The target was coenzyme PQQ synthesis protein D (PqqD) from Salinibacter.

Target sequence: METTMIDESSVVVAADHQTSTEVDGESVILDLEEGVYYGLNPMGARIWSKIQEPTAVEEITGAITAEYDVSAERCREDVLSLLRDLKENELIEIAE

Starting nanobody, numbered sequentially along the chain: EVQLVESGGGLVQAGGSLRLSCVASGITSDYPTMAWYRQPPGNERDWVATIGKFMTAYADSVKGRFTVSRDNAKNTLYLQMNSLEPEDTATYYCWDKANDIWGQGTLVTVSS

In silico complex, binder last:
């Protein structure tokens, strides 16, 4: 059974029932099943760009910390927060 | 204690625009997840739009016409509603996800 809890060891990937595009560093995601659309700000878009293939949360935080001047703790909290929002909206899946 | 107060509702002609405001007090999170819902007369409350720290989301029925935004300095959530249609007539409510608190609502009436 796939868990709804996402932690740093989780592997996540964008769901198949969406399509997305990037405009000026922000992302727009369309849920092809529900017709709901989502906007992601620049940081959200960066995180989203890293999970178009199955990716561990630790790899996401590592990449963001290397790219931005943020603490690992704050980065982990922000990444997990967004991933949980995405999972709640069925925009990502937990892979294994 | 969290309190939410909506304003900006009123009577508007079809094709017109309104901007709703939701002033929040007592919220301690820097970037709370908040949403707009609406309840048409005689119907259930329907989700309209959500805003979080990184993400916004919109129901299909308001796509391209409504924009949710936030001014953290004023602790205020906005809903810009353009190209209004009679079907948008409803009481609009602001919601704070973390505390599961609703505002009192503001009535929007769109006349044909």
């Amino acid at each position: 059974m796939e868990t709804t809890m996402i932690d740093e060891s989780s592997v996540v990937v964008a769901a198949d029932h969406q399509t997305s595009t990037e405009v000026d560093g922000e992302s727009v995601i369309l849920d092809l099943e529900e017709g709901v659309y989502y906007g992601l700000n620049p940081m959200g878009a960066r995180i989203w760009s890293k999970i178009q293939e199955p990716t561990a949360v630790e790899e996401i935080t590592g990449a963001i910390t290397a790219e931005y001047d943020v603490s690992a703790e704050r980065c982990r909290e922000d990444v997990l927060s967004l991933l949980r929002d995405l999972k709640e909206n069925e925009l990502i899946e937990i892979a294994e | 204690e969290v309190q939410l107060v909506e304003s900006g509702g009123g009577l508007v002609q079809a094709g017109g625009s309104l901007r709703l405001s939701c002033v929040a007090s007592g919220i301690t999170s820097d970037y709370p997840t908040m949403a707009w819902y609406r309840q048409p007369p005689g119907n259930e409350r329907d989700w309209v739009a959500t805003i979080g720290k990184f993400m916004t989301a919109y129901a299909d029925s308001v796509k391209g016409r409504f924009t949710v935004s936030r001014d953290n300095a004023k602790n205020t959530l906005y809903l810009q509603m353009n190209s209004l249609e009679p079907e948008d007539t409803a009481t609009y409510y602001c919601w704070d996800k973390a505390n599961d608190i609703w505002g009192q609502g503001t009535l929007v009436t769109v006349s044909s």

All structures and binding outcomes here were computed, not measured.

Once A57G was introduced into the nanobody's CDR2, the predicted interaction with the target weakened. The alanine methyl had rested against target Y38, whereas glycine only grazed Y37 and Y38. Binder M55 picked up target L86, but that apparently did not make up for the missing methyl or the looser backbone.

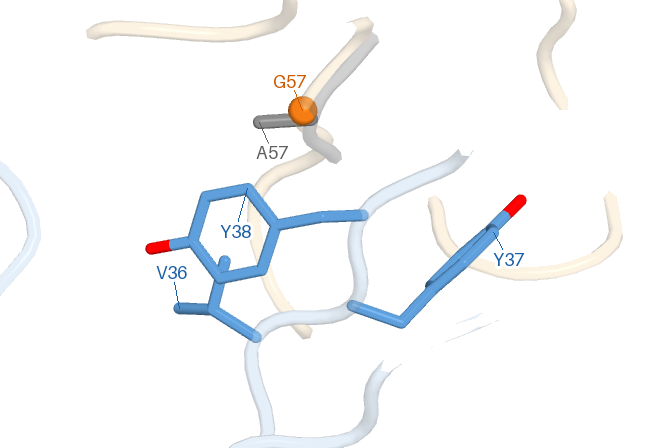
A57G beside target V36, Y37 and Y38, with the old side chain gray, the new one orange and target residues blue. The close-ups each come from a single predicted structure, whose polar contacts are dashed; the text goes by what most predictions agree on, which may be fewer bonds.

Introducing Y58N into CDR2 left the predicted affinity about unchanged, and the starting design remained the baseline. Like tyrosine, asparagine made a main-chain hydrogen bond with Y37 on the target's strand and packed against that residue. An aromatic ring seemed dispensable here.

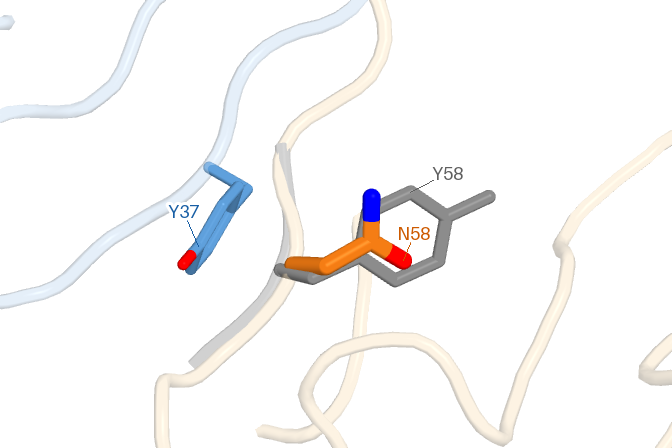
Y58N beside target Y37.

Adding K97R in CDR3 was expected to make binding weaker. The lysine had formed a salt bridge with E88 on a target helix, and arginine, despite carrying the same charge, hardly reached it.

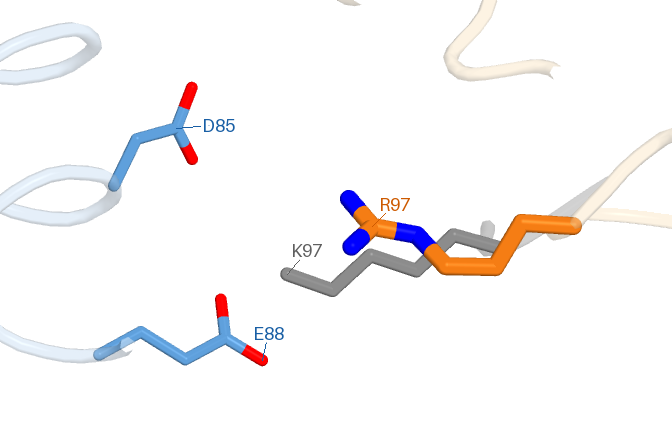
K97R with target D85 and E88.

The calculations indicated that M34L, in CDR1, favored complex formation, and this mutant became the baseline. Neither side chain touched the target consistently, so the contacts did not explain the gain. Leucine may have settled the nanobody's own packing beneath its binding loops.

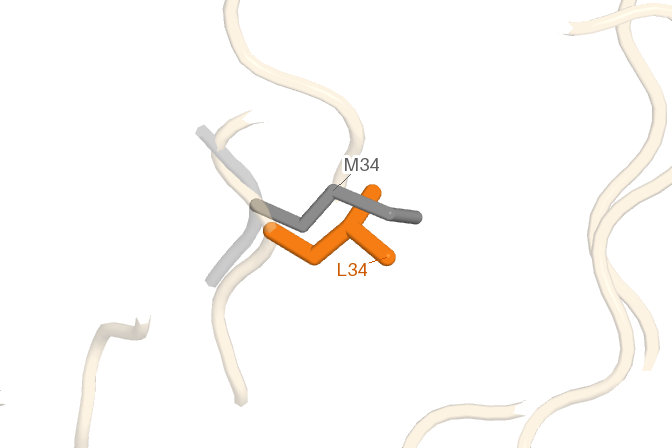
M34L, with no target residue near enough to be drawn.

The F54M mutant was predicted to bind more avidly than the baseline and was carried forward along with M34L. This CDR2 residue kept its main-chain hydrogen bond to target N41 and its packing against N41, M43, D78 and L82, and now touched G44 too. Binder K53 lost a backbone hydrogen bond to N41. I suspect that a flexible, unbranched chain fitted this pocket between helices better than a rigid ring.

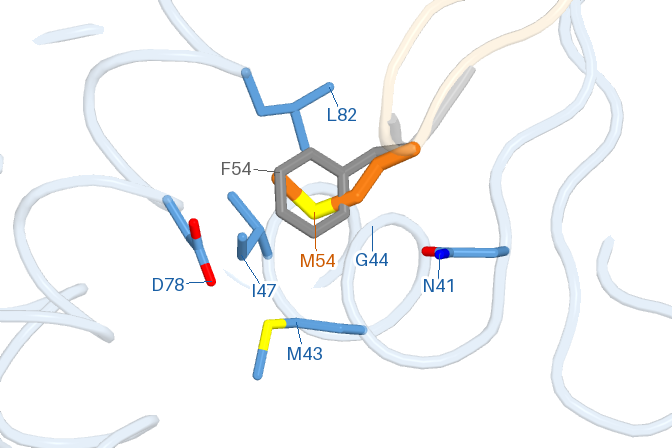
F54M among target N41, M43, G44, I47, D78 and L82.

K97R, tried on this new baseline, disfavored binding in the model. This time arginine formed salt bridges with both target D85 and E88, where lysine had engaged only E88. The contacts did not account for the loss, but lysine had now been preferred whether or not arginine found a partner.

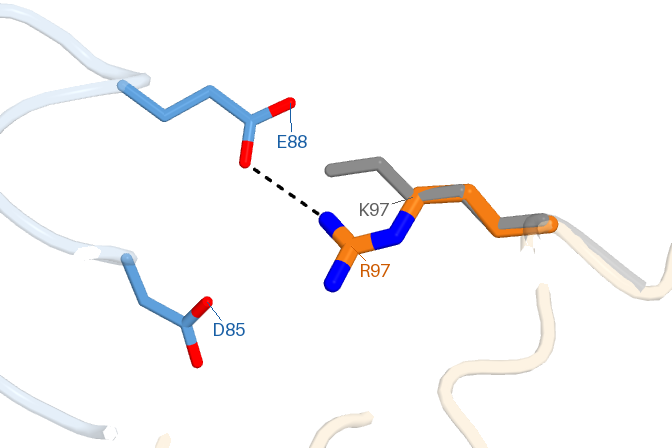
K97R near target D85 and E88.

With A57K in place, the computed interaction weakened. Lysine preserved the packing against target Y38 and added a hydrogen bond to target N89. Confining a long, charged side chain in a space suited to a methyl probably cost more than that bond returned.

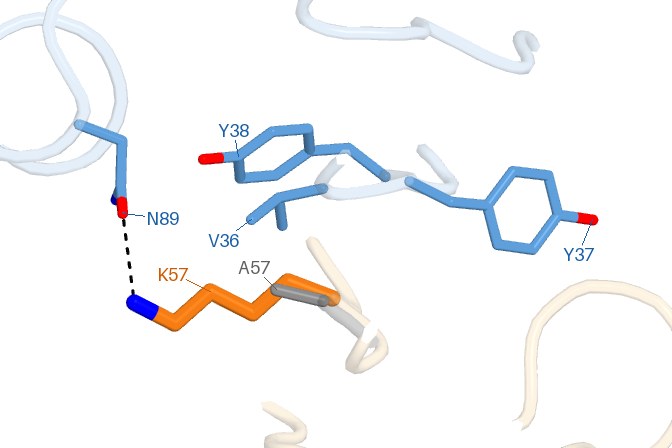
A57K with target V36, Y37, Y38 and N89.

Introducing Y58S decreased the predicted affinity. The main-chain hydrogen bond to target Y37 survived, and it was the only steady contact that tyrosine itself made in this baseline. The contacts therefore gave no clear cause, though serine may have covered the neighboring strand less well than tyrosine or asparagine.

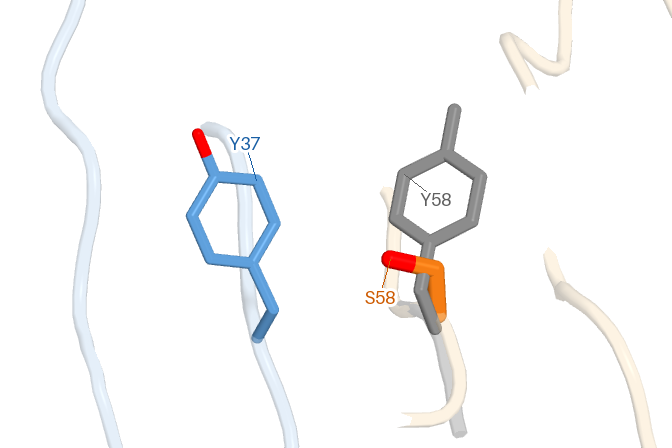
Y58S next to target Y37.

Adding T56I to CDR2 was expected to loosen binding. Threonine had held target G39 through both a main-chain hydrogen bond and a bond from its hydroxyl to the G39 backbone. Isoleucine kept the branched shape and the main-chain pairing but had no hydroxyl, which pointed to that polar bond as the important loss.

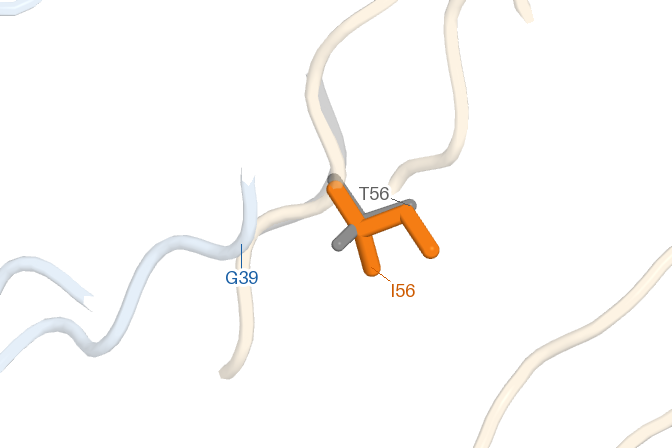
T56I beside target G39.

By calculation, Y58E disfavored complex formation. The backbone pairing with target Y37 again persisted, and binder M55 gained a contact with target L86, so no lost contact explained the result. A negative charge may have been unwelcome against this acidic protein, where neutral asparagine had been tolerated.

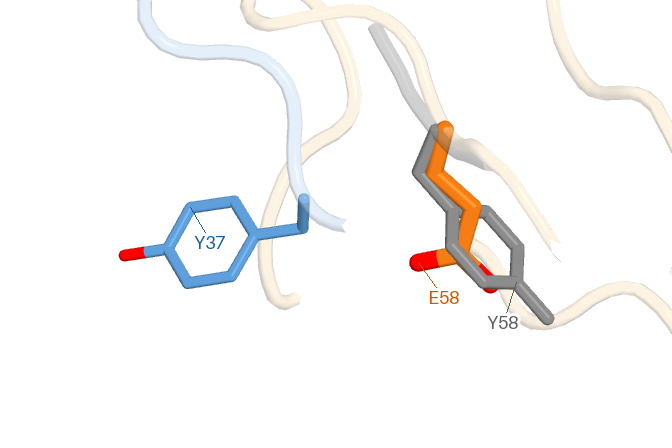
Y58E next to target Y37.

The M54L mutant was predicted to bind less avidly than the baseline. Leucine touched the same target residues as methionine and kept the hydrogen bond to N41. Binder K53 even gained packing against target D78, and binder M55 against L82 and L86. The difference presumably lay in shape, with branched leucine, like phenylalanine, conforming less well to the pocket.

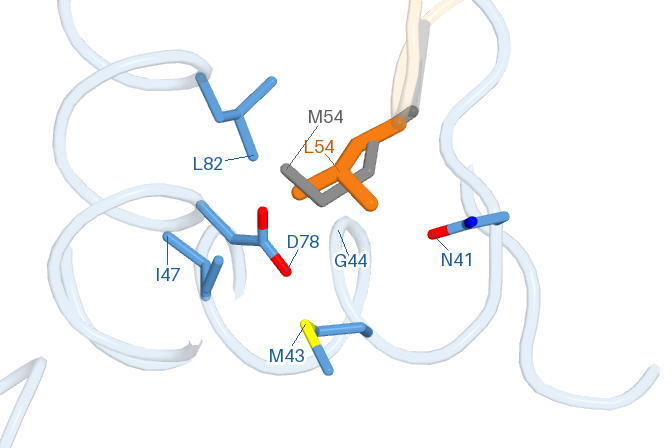
M54L among target N41, M43, G44, I47, D78 and L82.

K53T, in CDR2, strongly disfavored binding in the model. Lysine had made a salt bridge with target D78, although it also lay near the like charge of target R74. Threonine gave up both for a hydrogen bond to target S81, while binder M55 reached L86. The salt bridge appeared to be worth much more than any relief from repulsion.

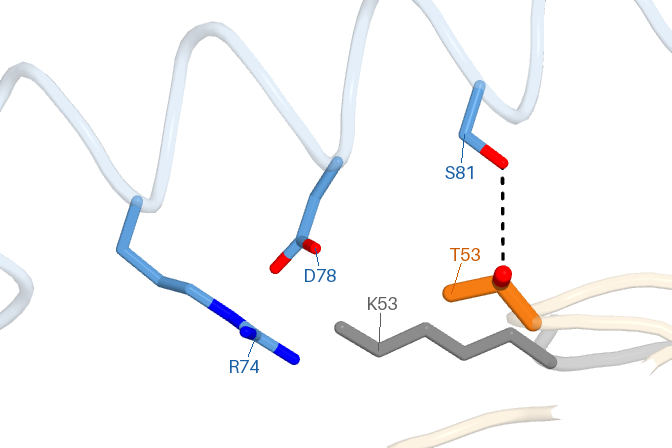
K53T with target R74, D78 and S81.

Once T56G was introduced, the predicted interaction weakened sharply. As with isoleucine, the main-chain bond to target G39 remained and the hydroxyl bond disappeared. Glycine also removed the branching that helps hold a strand extended, which could explain the larger penalty.

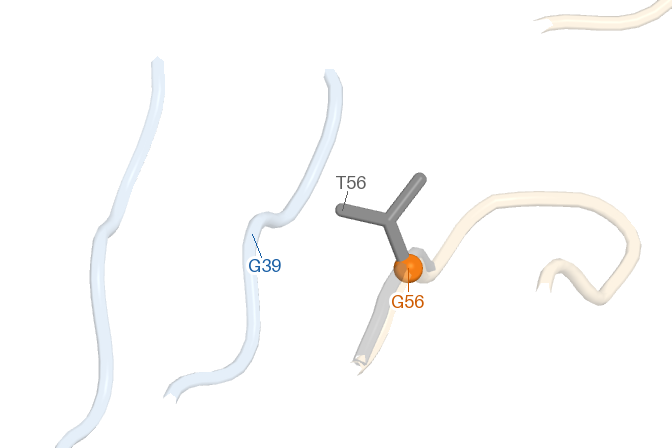
T56G beside target G39.

Introducing A57G into the M34L/F54M baseline greatly decreased the computed affinity. Packing against target Y38 once more gave way to glancing contact with Y37 and Y38. The methyl thus seemed to matter in both backgrounds, perhaps for stiffening the strand as well as for filling space.

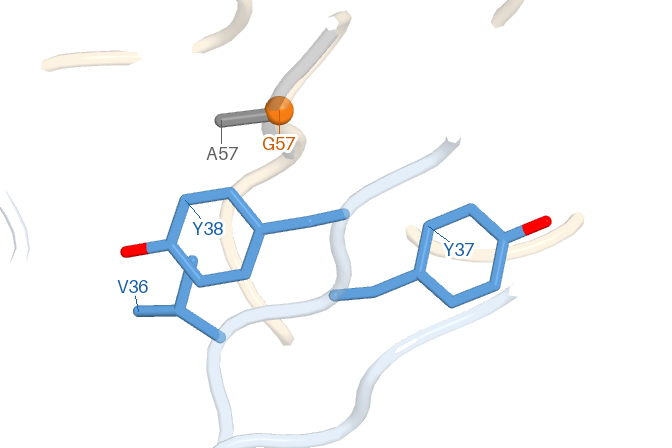
A57G with target V36, Y37 and Y38.

Adding A57Y was expected to make binding much weaker. The ring packed against target V36, Y38 and N89 and hydrogen-bonded to N89, but its neighbors suffered: binder T56 lost its hydroxyl bond to target G39, and binder Y58 lost its main-chain bond to target Y37. The bulk seemed to pry the paired strands apart. Alanine had now outperformed both smaller and larger residues.

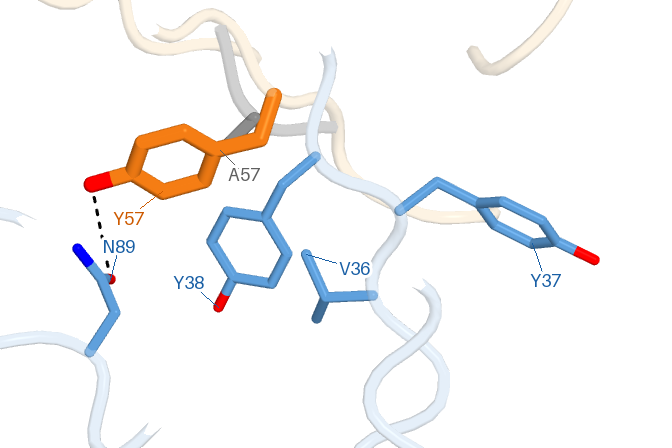
A57Y with target V36, Y37, Y38 and N89.

The calculations indicated that M55G, in CDR2, strongly disfavored complex formation. Methionine had lain against target Y38, L40 and D85, spanning strand and helix. The mutant could not be placed on the target with any confidence, so its contacts were unknown, but the loss suggested that this side chain was a hydrophobic anchor.

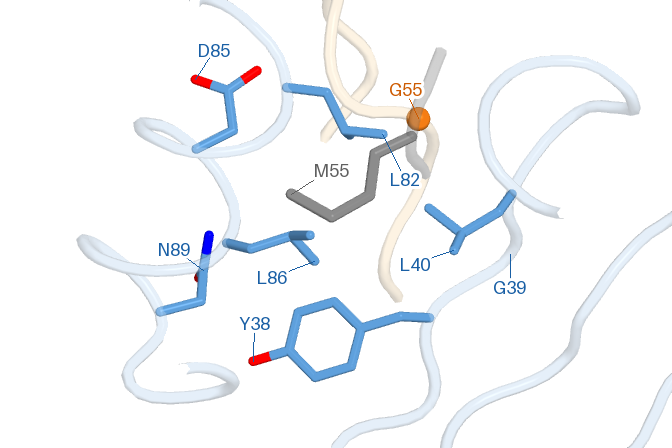
M55G, laid onto the earlier design's pose, with target Y38, G39, L40, L82, D85, L86 and N89.

The G52H mutant was predicted to bind more avidly than the baseline and replaced it. Glycine at this CDR2 position had made no lasting contact with the target, whereas histidine packed against D85 on the helix, probably filling vacant space with a polar ring suited to an acidic neighbor. Binder M55 also gained target L86, though that contact had appeared in poorer mutants too.

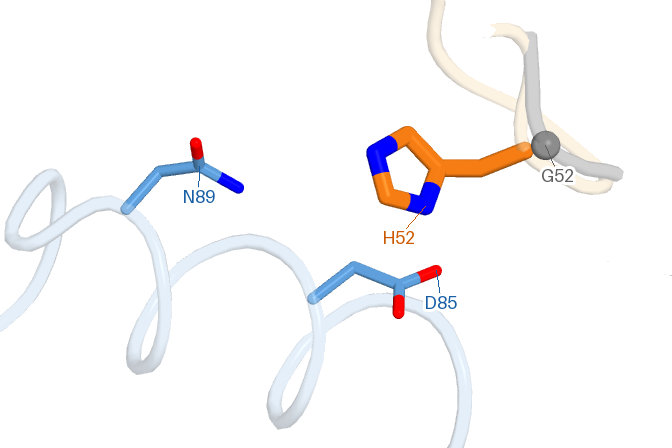
G52H near target D85 and N89.

M54L, retested alongside H52, strongly disfavored binding in the model. Leucine kept the hydrogen bond to target N41 and most of the packing, but lost contact with D78. Elsewhere, binder H52 gained a hydrogen bond to target D85, binder K53 packed on D78 and binder M55 on L82. These additions did not rescue it, consistent with methionine fitting the pocket better.

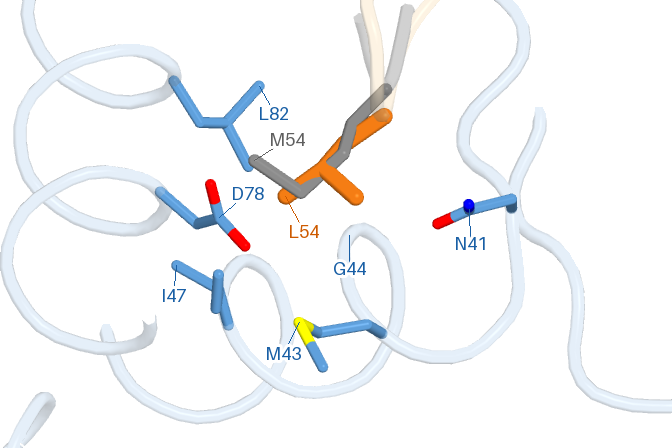
M54L with target N41, M43, G44, I47, D78 and L82.

The best design was M34L/G52H/F54M, which had a confidently modelled interface and was predicted to bind far better than the starting nanobody.

Its sequence: EVQLVESGGGLVQAGGSLRLSCVASGITSDYPTLAWYRQPPGNERDWVATIHKMMTAYADSVKGRFTVSRDNAKNTLYLQMNSLEPEDTATYYCWDKANDIWGQGTLVTVSS

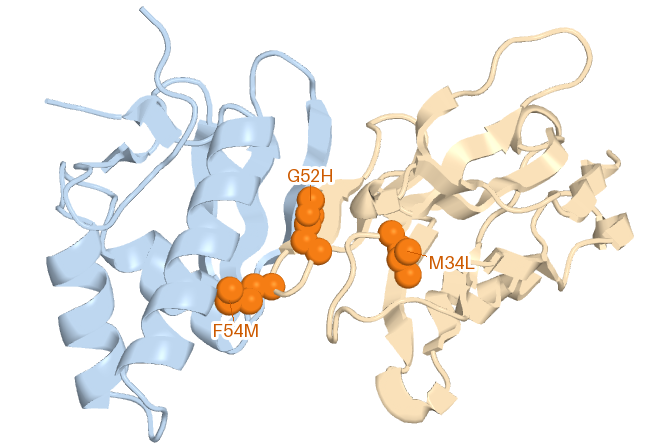
The whole final complex, with the target pale blue, the binder pale orange and the side chains that differ from the start shown as orange spheres.

Overall, the predictions favored a binder whose CDR2 paired with the target's strand, with binder residues 54, 56 and 58 making main-chain bonds to target N41, G39 and Y37. Along that stretch they preferred flexible methionine at 54, in the pocket by target M43, G44 and L82, and methionine at 55, against target Y38, L40 and L86. Position 56 needed threonine's hydroxyl, 57 a methyl, and 58 tyrosine or perhaps asparagine.

The target's acidic helical face was best met by binder K53 at D78, H52 at D85 and K97 at E88. Leucine at binder position 34 helped without direct contact. Framework W47 and K63 rested on target V36 and Y37 but were never varied.

The predictions argued against glycine at binder positions 55 to 57, bulk at 57, leucine at 54, serine or glutamate at 58, arginine at 97, and giving up the charge at 53 or the hydroxyl at 56. Extra contacts alone were a poor guide, since several mutants gained them and were still predicted to bind worse.